# Design review: an antibody Fv against PYRAB06660

The target is PYRAB06660, a UPF0166 protein from Pyrococcus abyssi. The site is a largely helical surface with adjoining loops, where hydrophobic patches lie among lysines and glutamates.

Target sequence: MVEVEHWNTLRLRIYIGENDRWEGKPLYKAIVEKLREMGIAGATVYRGIYGFGKKSRIHSSDVLRLSTDLPIVIEVVDRGHNIEKAVNVIKPMIKDGMITVEPTIVLWVGSKEEIKKFEEDAIAERR

Starting Fv: VH: EVQLVQSGAEVKKPGSSVKVSCKASGYTFTSSVMHWVRQAPGQGLEWIGEIYPRSDRTNYNQKFKDRATLTVDKSTSTAYMELSSLRSEDTAVYYCARMDIKNLYGNYFDIWGQGTLVTVSS VL: DIQMTQSPSSVSASVGDRVTITCKASQGSNSQVAWYQQKPGKSPKLLIYAANNRASGVPSRFSDSGSGTDFTLTISSLQPEDFATYFCQQLSFLTATFGGGTKVEIK

Structure prediction before any mutation:
Amino acid sequence: MVEVEHWNTLRLRIYIGENDRWEGKPLYKAIVEKLREMGIAGATVYRGIYGFGKKSRIHSSDVLRLSTDLPIVIEVVDRGHNIEKAVNVIKPMIKDGMITVEPTIVLWVGSKEEIKKFEEDAIAERR
Amino acid sequence: EVQLVQSGAEVKKPGSSVKVSCKASGYTFTSSVMHWVRQAPGQGLEWIGEIYPRSDRTNYNQKFKDRATLTVDKSTSTAYMELSSLRSEDTAVYYCARMDIKNLYGNYFDIWGQGTLVTVSS
Amino acid sequence: DIQMTQSPSSVSASVGDRVTITCKASQGSNSQVAWYQQKPGKSPKLLIYAANNRASGVPSRFSDSGSGTDFTLTISSLQPEDFATYFCQQLSFLTATFGGGTKVEIK
Repeated sequence: MVEVEHWNTLRLRIYIGENDRWEGKPLYKAIVEKLREMGIAGATVYRGIYGFGKKSRIHSSDVLRLSTDLPIVIEVVDRGHNIEKAVNVIKPMIKDGMITVEPTIVLWVGSKEEIKKFEEDAIAERR
Repeated sequence: EVQLVQSGAEVKKPGSSVKVSCKASGYTFTSSVMHWVRQAPGQGLEWIGEIYPRSDRTNYNQKFKDRATLTVDKSTSTAYMELSSLRSEDTAVYYCARMDIKNLYGNYFDIWGQGTLVTVSS
Repeated sequence: DIQMTQSPSSVSASVGDRVTITCKASQGSNSQVAWYQQKPGKSPKLLIYAANNRASGVPSRFSDSGSGTDFTLTISSLQPEDFATYFCQQLSFLTATFGGGTKVEIK
């Protein structure tokens, strides 16, 4: 029988374009850097290979189209208070895009020390 | 150095509209959030809404959603709050306030405008 | 929506007194609040942010504490310049909410 430990955890997804800019650098890089500075547990950047969004223009890695403005999704799973703080800092950086937040359940994190850290962060939230 | 300077006091009749301006200086206007807050005489602070100058996105307090309109002019670094269908209970000082995102703590208003008194009377 | 209930609505105090102001959130999803000081005829001024961070120029007699839904601003020894109205504030994903305010008056 697997015992499940539940933390107040949220999944954040940030939907932007690869060529979006922030203060002269790629927006996705700027966002990841801010998340890291905030002490976010981790972030994963996915590059889409096909899709559409703003102005219904198709974004593709298809060689025939030679598009370089591919969809980017940045995903973060962390304690709720960390996600809330991150969203408030990231929202003003986005010109076009979407941010979604949803509840999730973290069933397993690496070592016992990492689990203990998540539990300690929950206690620190009270401070 | 960082400043928010608001337009002057206004006297309005019930049923009319008012548009308050807030000119920002000393920082990159499109790299922050502008909030609007009002305070009726002798009362507390009431959040009206926020606008993101980079995206033009807005979020409103449900109480004001049908009557308030927040806009920005990026070329002049100026935010605007328009409130329509004015009533006597809209008499208040209206503030713009900036949320600073550079300190990584977020969620507080570090610079406030001087306030704009809007008086609604017949 | 998170409601912020602030108490007391006013307090009458003397210079040197310890003053305690409470703010209670309707939900415990955010553990951070900000505190503002407002003097008559002036705009609010940031006092404390992100728990235990005093804004530039704010004296050490101002401190906050809190857990879950309950937050407290303490002025350890009231000074003449501290007679003002104080507000707590939180910012969620979608809304900002202020407490009703606490007026600190000279006794």

Every complex described here is a model, and every outcome is computed from such models rather than measured. Numbering is sequential along each chain, with no antibody scheme applied.

At the start, heavy-chain CDR-H2 and CDR-H3 cover target W22 and much of the stretch from N88 to K95, while light-chain CDR-L3 meets the patch around target V87. Each round modifies the reference, meaning the best design so far, and is compared with it.

## 1. Light-chain S92→Y

Light-chain S92, in CDR-L3, grazes target E84 and N88. With tyrosine there, predicted binding is weaker, and the reference stands. The ring finds no stable partner, while neighboring light-chain L91 loses target N88 and F93 loses target L10 and I83. The added bulk probably displaces the loop.

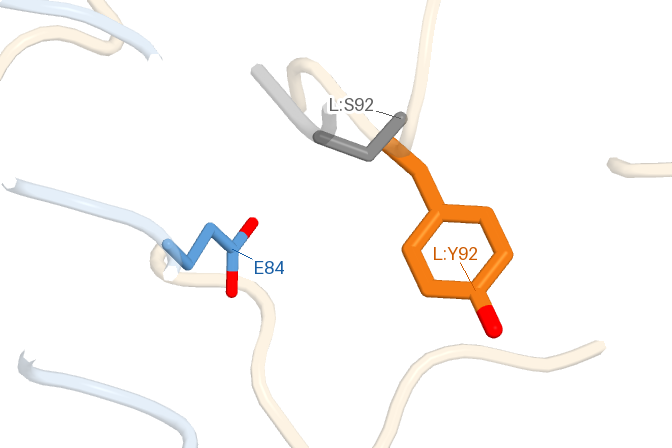
Light-chain S92→Y beside target E84, with the old side chain gray, the new one orange and the target blue. Only one of the repeated predictions is pictured each time, with dashes for its possible hydrogen bonds; only those that persist from model to model count as bonds in the text.

## 2. Heavy-chain T30→I and N107→L

Heavy-chain T30 in CDR-H1 brushes target W22 and P92, and N107 in CDR-H3 has no lasting contact. The pair is expected to hurt slightly and is dropped. L107 settles against target E84, K85 and N88, but heavy-chain I101 loses target W22 and light-chain L91 loses target N88. Those losses may outweigh the new packing.

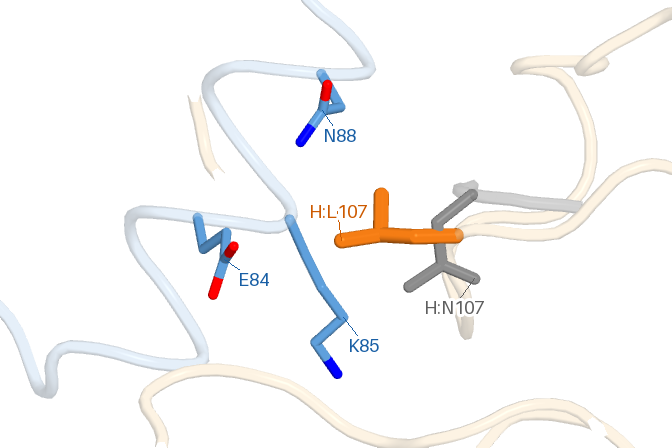
Heavy-chain N107→L with target E84, K85 and N88.

## 3. Heavy-chain I101→W and light-chain L91→A

Heavy-chain I101 in CDR-H3 sits among target W22, V89, P92 and M93, and light-chain L91 rests on target N88. Predicted affinity falls sharply, so neither substitution is kept. The model yields no reliable binding arrangement. Tryptophan may be too large for this hydrophobic patch, though trimming the leucine could also matter.

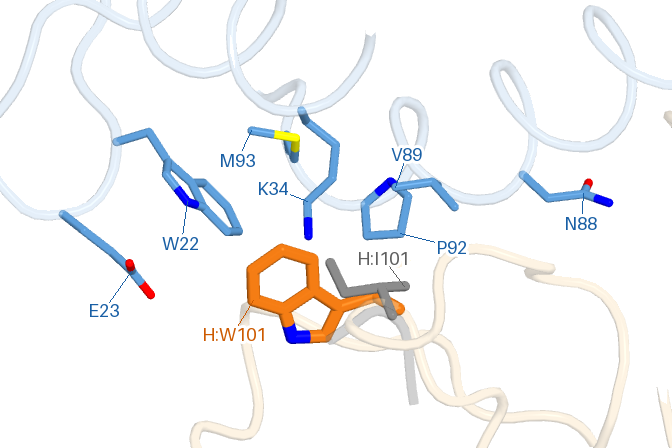
Heavy-chain I101→W with target residues including W22, V89, P92 and M93.

## 4. Heavy-chain S55→N

Heavy-chain S55 in CDR-H2 lies against target K95. The asparagine variant is a far poorer predicted binder, and serine stays. The Fv can no longer be placed with confidence, so contacts offer no explanation. Limited room at this point in the loop is one possibility.

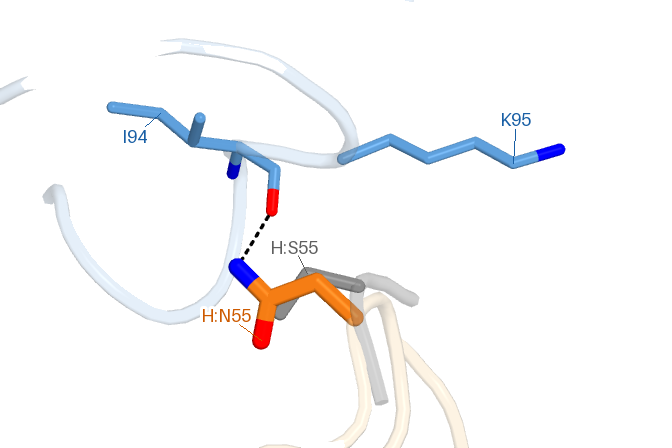
Heavy-chain S55→N near target I94 and K95.

## 5. Heavy-chain E50→Q and light-chain F93→Y

Heavy-chain E50 in CDR-H2 just reaches target K91. Light-chain F93 nestles among target L10, I83, E84, V87 and V101, and its backbone hydrogen-bonds to K91. The predicted effect is strongly negative, and both substitutions are discarded. No dependable complex emerges. Removing a charge near lysine and pushing a hydroxyl into a hydrophobic patch are both plausible causes.

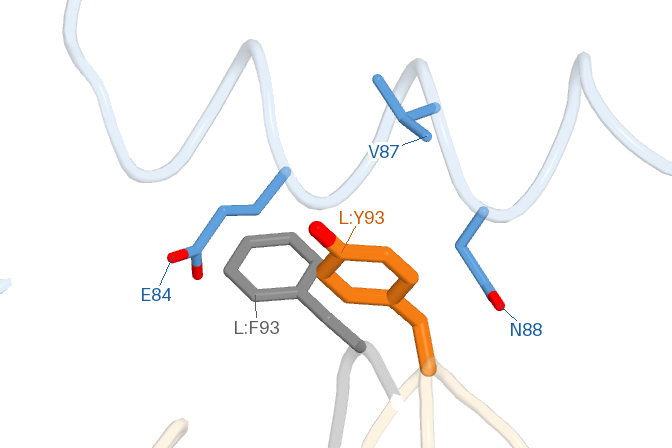
Light-chain F93→Y near target E84, V87 and N88, with the old binder overlaid on the new pose.

## 6. Light-chain F93→L

Leucine replaces the light-chain ring on the patch around target V87. Predicted binding is about the same, and the reference is unchanged. L93 keeps target E84, V87 and the backbone bond to K91, but gives up L10, I83 and V101. A smaller hydrophobic group seems adequate, perhaps helped by a new hydrogen bond from heavy-chain N107 to target N88.

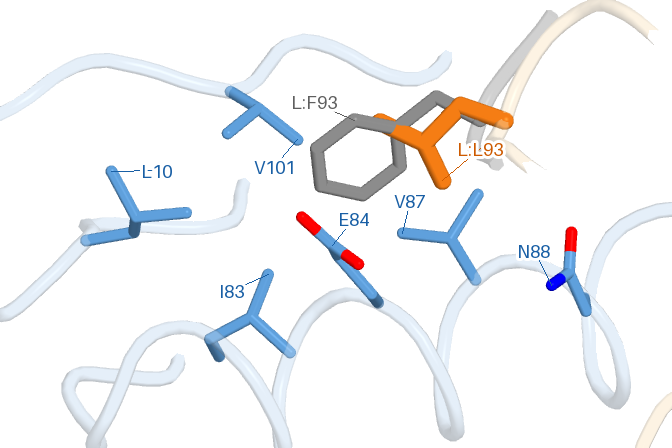
Light-chain F93→L with target L10, I83, E84, V87, N88 and V101.

## 7. Heavy-chain Y52→Q, light-chain N30→Y and F93→I

Heavy-chain Y52 in CDR-H2 lies over target K91 and P92, hydrogen-bonding to the lysine. Light-chain N30 in CDR-L1 skims target E84, and F93 covers the target's V87 patch. The predicted effect is roughly neutral, and nothing is carried forward. Q52 retains only packing against target K91, and I93 covers less than phenylalanine does. Y30 spreads across target N8, L10, G80, H81 and E84, which may compensate.

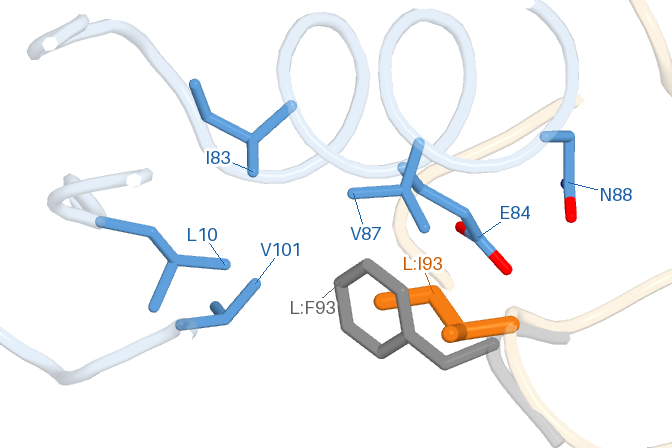
Light-chain F93→I with target residues including L10, E84 and V87.

## 8. Heavy-chain R54→Y and L104→T

Heavy-chain R54 in CDR-H2 hydrogen-bonds to the backbone of target R21 and M93 and lies along W22, M93, I94 and K95. In CDR-H3, L104 contacts target E37 and M38. Predicted affinity rises, and this design becomes the reference.

Y54 keeps the bond to target R21 and the packing against W22, M93 and K95, while T104 only grazes target M38. Target E23 gains a hydrogen bond from heavy-chain S31 and a salt bridge from heavy-chain K102. A neutral ring may suit the surroundings of target K95 better than another positive charge, but neither substitution is tested alone.

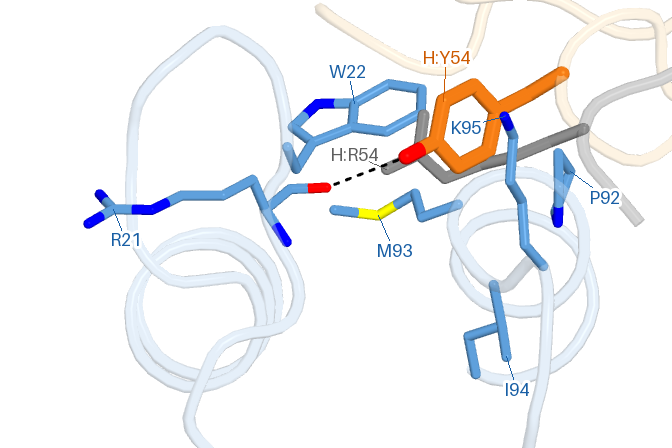
Heavy-chain R54→Y with target R21, W22 and P92 through K95.

## 9. Heavy-chain S31→L, Y52→Q and Y54→E

Heavy-chain S31 in CDR-H1 bonds to target E23, while the two tyrosines bond to target K91 and R21 and cover nearby side chains. Predicted binding is much weaker, so the reference holds. The binding position becomes uncertain. Since Y52→Q is tolerated in round 7, suspicion leans toward the other two substitutions or the cumulative loss of contacts.

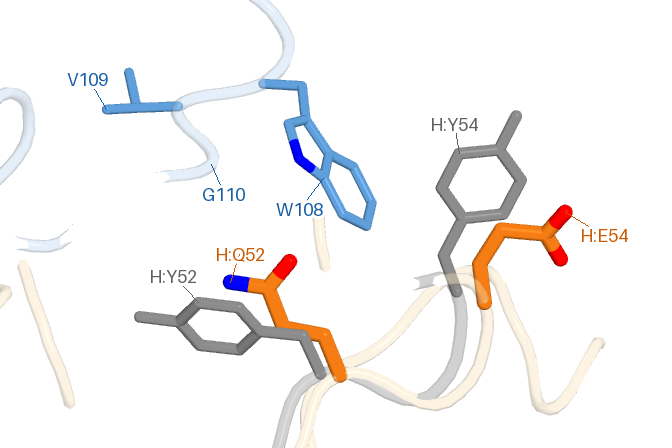
Heavy-chain Y54→E and Y52→Q near target W108, V109 and G110, with the old binder overlaid on the new pose.

## 10. Heavy-chain N103→E

Heavy-chain N103 in CDR-H3 has no consistent target partner. Predicted affinity hardly moves, and the substitution is not adopted. E103 only brushes target V89. Heavy-chain K102 loses its salt bridge while Y105 gains contact with target K85, among other shifts that apparently cancel.

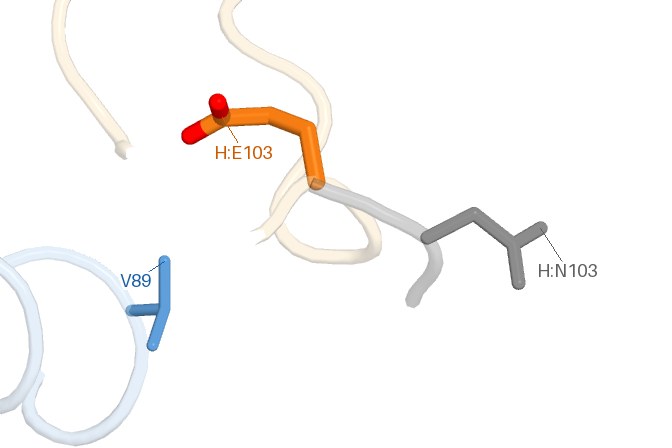
Heavy-chain N103→E beside target V89.

## 11. Heavy-chain Y52→A and R57→N, light-chain N30→S

Heavy-chain Y52 engages target K91 and P92, and R57 in CDR-H2 sits near the like charge of target K54. Light-chain N30 now contacts target G80, H81 and E84. The variant is a comparable predicted binder, leaving the reference in place.

The Fv shifts: A52 keeps target P92, N57 skims target I94 and K95, and S30 disengages. Heavy-chain N59 now bonds to target K91, possibly making up for the bonds lost from the tyrosine and the light-chain F93 backbone.

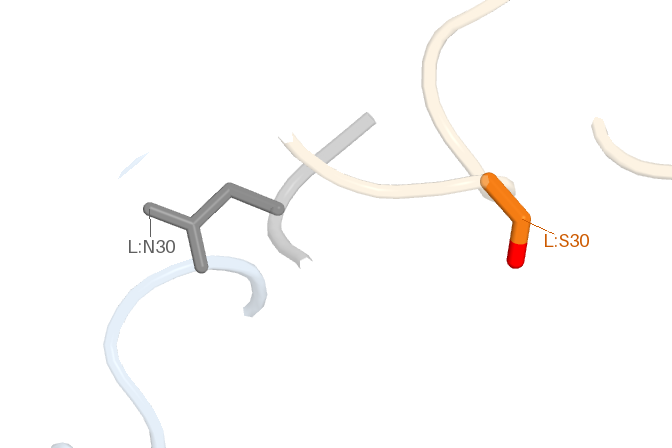
Light-chain N30→S, with the old binder overlaid on the new pose and no target residue close enough to draw.

## 12. Heavy-chain K102→N, light-chain Q32→E and S92→G

Heavy-chain K102 in CDR-H3 forms a salt bridge with target E23. Light-chain Q32 in CDR-L1 lightly touches target K85, as S92 does target E84 and N88. Together the substitutions are expected to help, and all three enter the reference.

N102 merely grazes target K34, but E32 forms a salt bridge with target K85, and the G92 backbone bonds to target N88. Charge pairing and a closer backbone approach probably repay the lost bridge, though the contributions cannot be separated. Tight space at light-chain position 92 would also fit round 1.

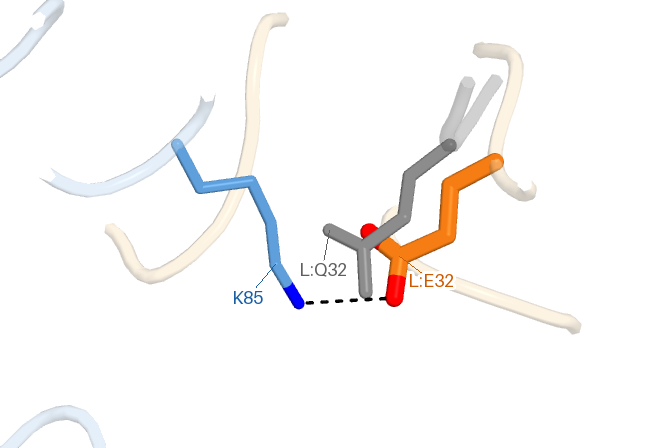
Light-chain Q32→E with target K85.

## 13. Heavy-chain Y54→V, S55→W and I101→Y

Heavy-chain Y54 contacts target R21, W22, M93 and K95, sharing the lysine with S55. I101 lies against target W22, V89 and P92, with a backbone bond to K34. Predicted affinity falls steeply, and the set is rejected. The modeled placement is unreliable. Crowding at heavy-chain positions 55 and 101 would agree with rounds 3 and 4, and losing the Y54 ring may add to it.

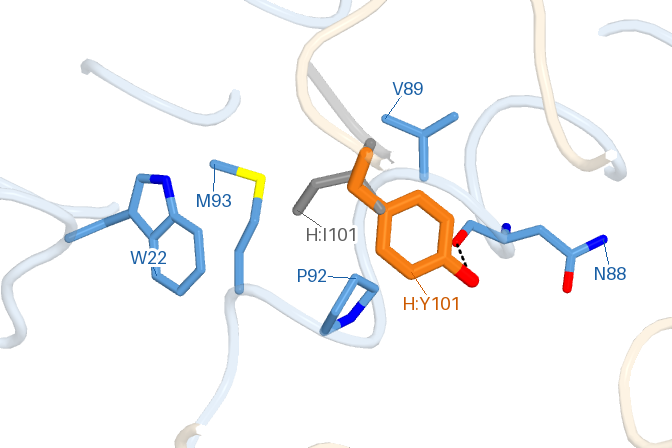
Heavy-chain I101→Y with target W22, N88, V89, P92 and M93.

## 14. Light-chain S29→Y, N30→R and F93→A

Light-chain S29 in CDR-L1 skims target N8, H81, E84 and E125. N30 rests on target E84, and F93 occupies its hydrophobic patch. The predicted effect is slightly negative, so the reference remains.

Y29 meets target W7 and H81 and hydrogen-bonds to E125, while R30 forms a salt bridge with target E84. A93 keeps only the backbone bond to target K91. The CDR-L1 gains may offset much of the lost packing.

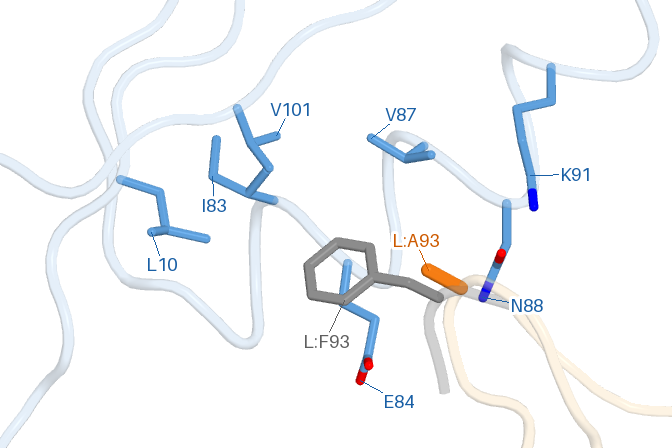
Light-chain F93→A with target residues including L10, I83, V87, K91 and V101.

## 15. Heavy-chain Y105→D

Heavy-chain Y105 in CDR-H3 leans on target E37 and M38. The aspartate variant is a better predicted binder and becomes the reference. D105 makes no persistent contact, so contacts do not explain the gain. Removing the ring might let the loop sit more comfortably.

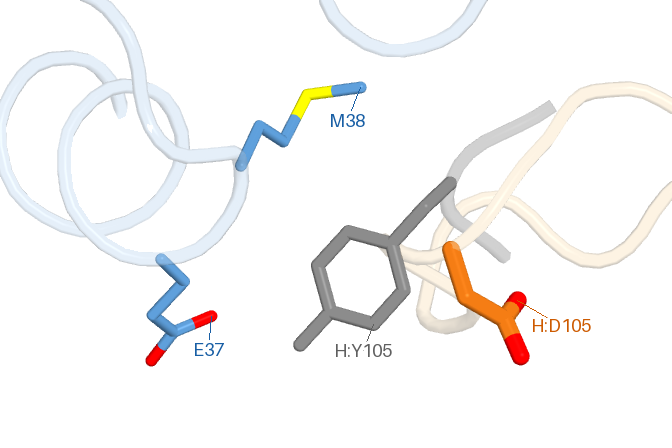
Heavy-chain Y105→D near target E37 and M38.

## 16. Light-chain F93→T

Light-chain F93 still covers the target's V87 patch, with backbone bonds to target E84 and K91. Threonine is expected to hurt greatly and is not kept. No convincing pose is found. Size alone seems an unlikely cause, since designs with leucine, isoleucine or alanine here lose little or nothing. A hydroxyl in nonpolar surroundings may be the problem, which would also fit the tyrosine in round 5.

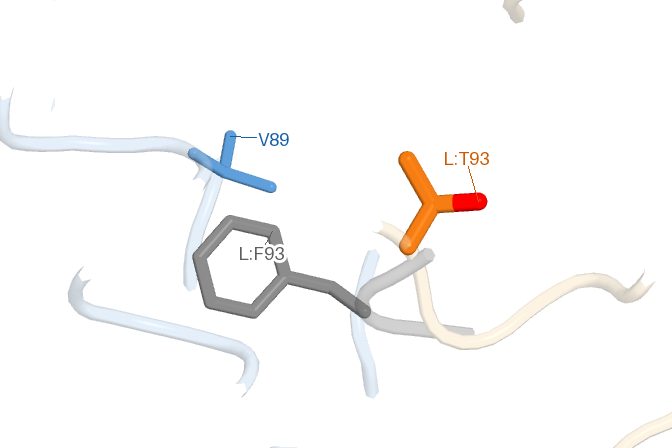
Light-chain F93→T near target V89, with the old binder overlaid on the new pose.

## 17. Heavy-chain Y52→D and R57→Y

Heavy-chain Y52 holds target K91 and P92, and R57 now bonds to the backbone of target K95. Predicted binding is far weaker, and the reference is retained. The complex is too uncertain to interpret. Both positions tolerate neutral replacements in round 11, so the acid at 52 or the ring at 57 may disrupt CDR-H2.

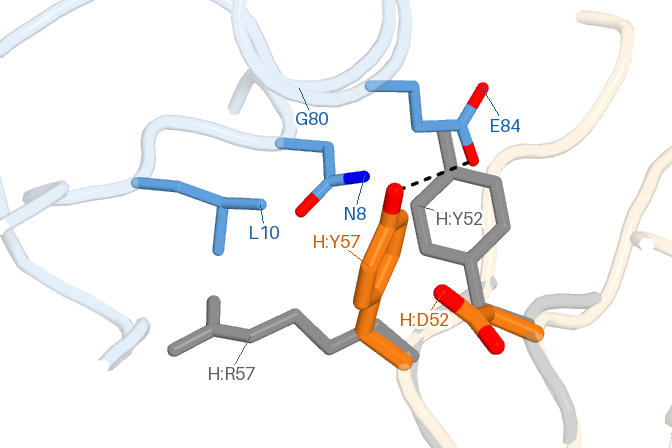
Heavy-chain R57→Y and Y52→D near target N8, L10, G80 and E84, with the old binder overlaid on the new pose.

## Final design and target preferences

The best design is the reference from round 15, a far better predicted binder than the start, with a confidently modeled interface. It carries heavy-chain R54→Y, K102→N, L104→T and Y105→D, plus light-chain Q32→E and S92→G.

Final Fv: VH: EVQLVQSGAEVKKPGSSVKVSCKASGYTFTSSVMHWVRQAPGQGLEWIGEIYPYSDRTNYNQKFKDRATLTVDKSTSTAYMELSSLRSEDTAVYYCARMDINNTDGNYFDIWGQGTLVTVSS VL: DIQMTQSPSSVSASVGDRVTITCKASQGSNSEVAWYQQKPGKSPKLLIYAANNRASGVPSRFSDSGSGTDFTLTISSLQPEDFATYFCQQLGFLTATFGGGTKVEIK

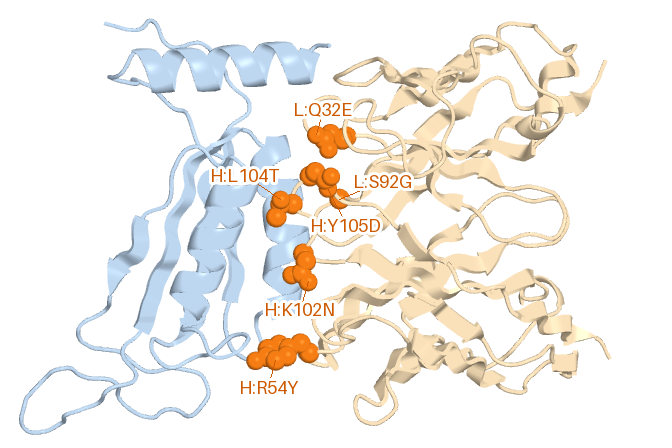
The final complex, with the target pale blue, the binder pale orange and side chains that differ from the start as orange spheres.

The predictions favor covering two hydrophobic patches. The one around target W22 and P92 takes aliphatic heavy-chain I101 and aromatic Y54, with small S55 alongside. The one around target V87 takes a nonpolar residue at light-chain position 93, where phenylalanine and leucine perform similarly.

Around these patches, the favored design pairs target K91 with heavy-chain E50 and Y52, and target K85 with light-chain E32. Light-chain G92 offers its backbone to target N88, and aspartate is preferred to tyrosine at heavy-chain position 105. Of the retained substitutions, only that last one is tested alone.

The predictions argue against threonine at light-chain position 93, tyrosine at light-chain 92 and larger residues at heavy-chain 55. With less certainty, because the evidence comes from combined substitutions, they also disfavor tyrosine at light-chain 93, large aromatics at heavy-chain 101 and acids at heavy-chain 52 or 54.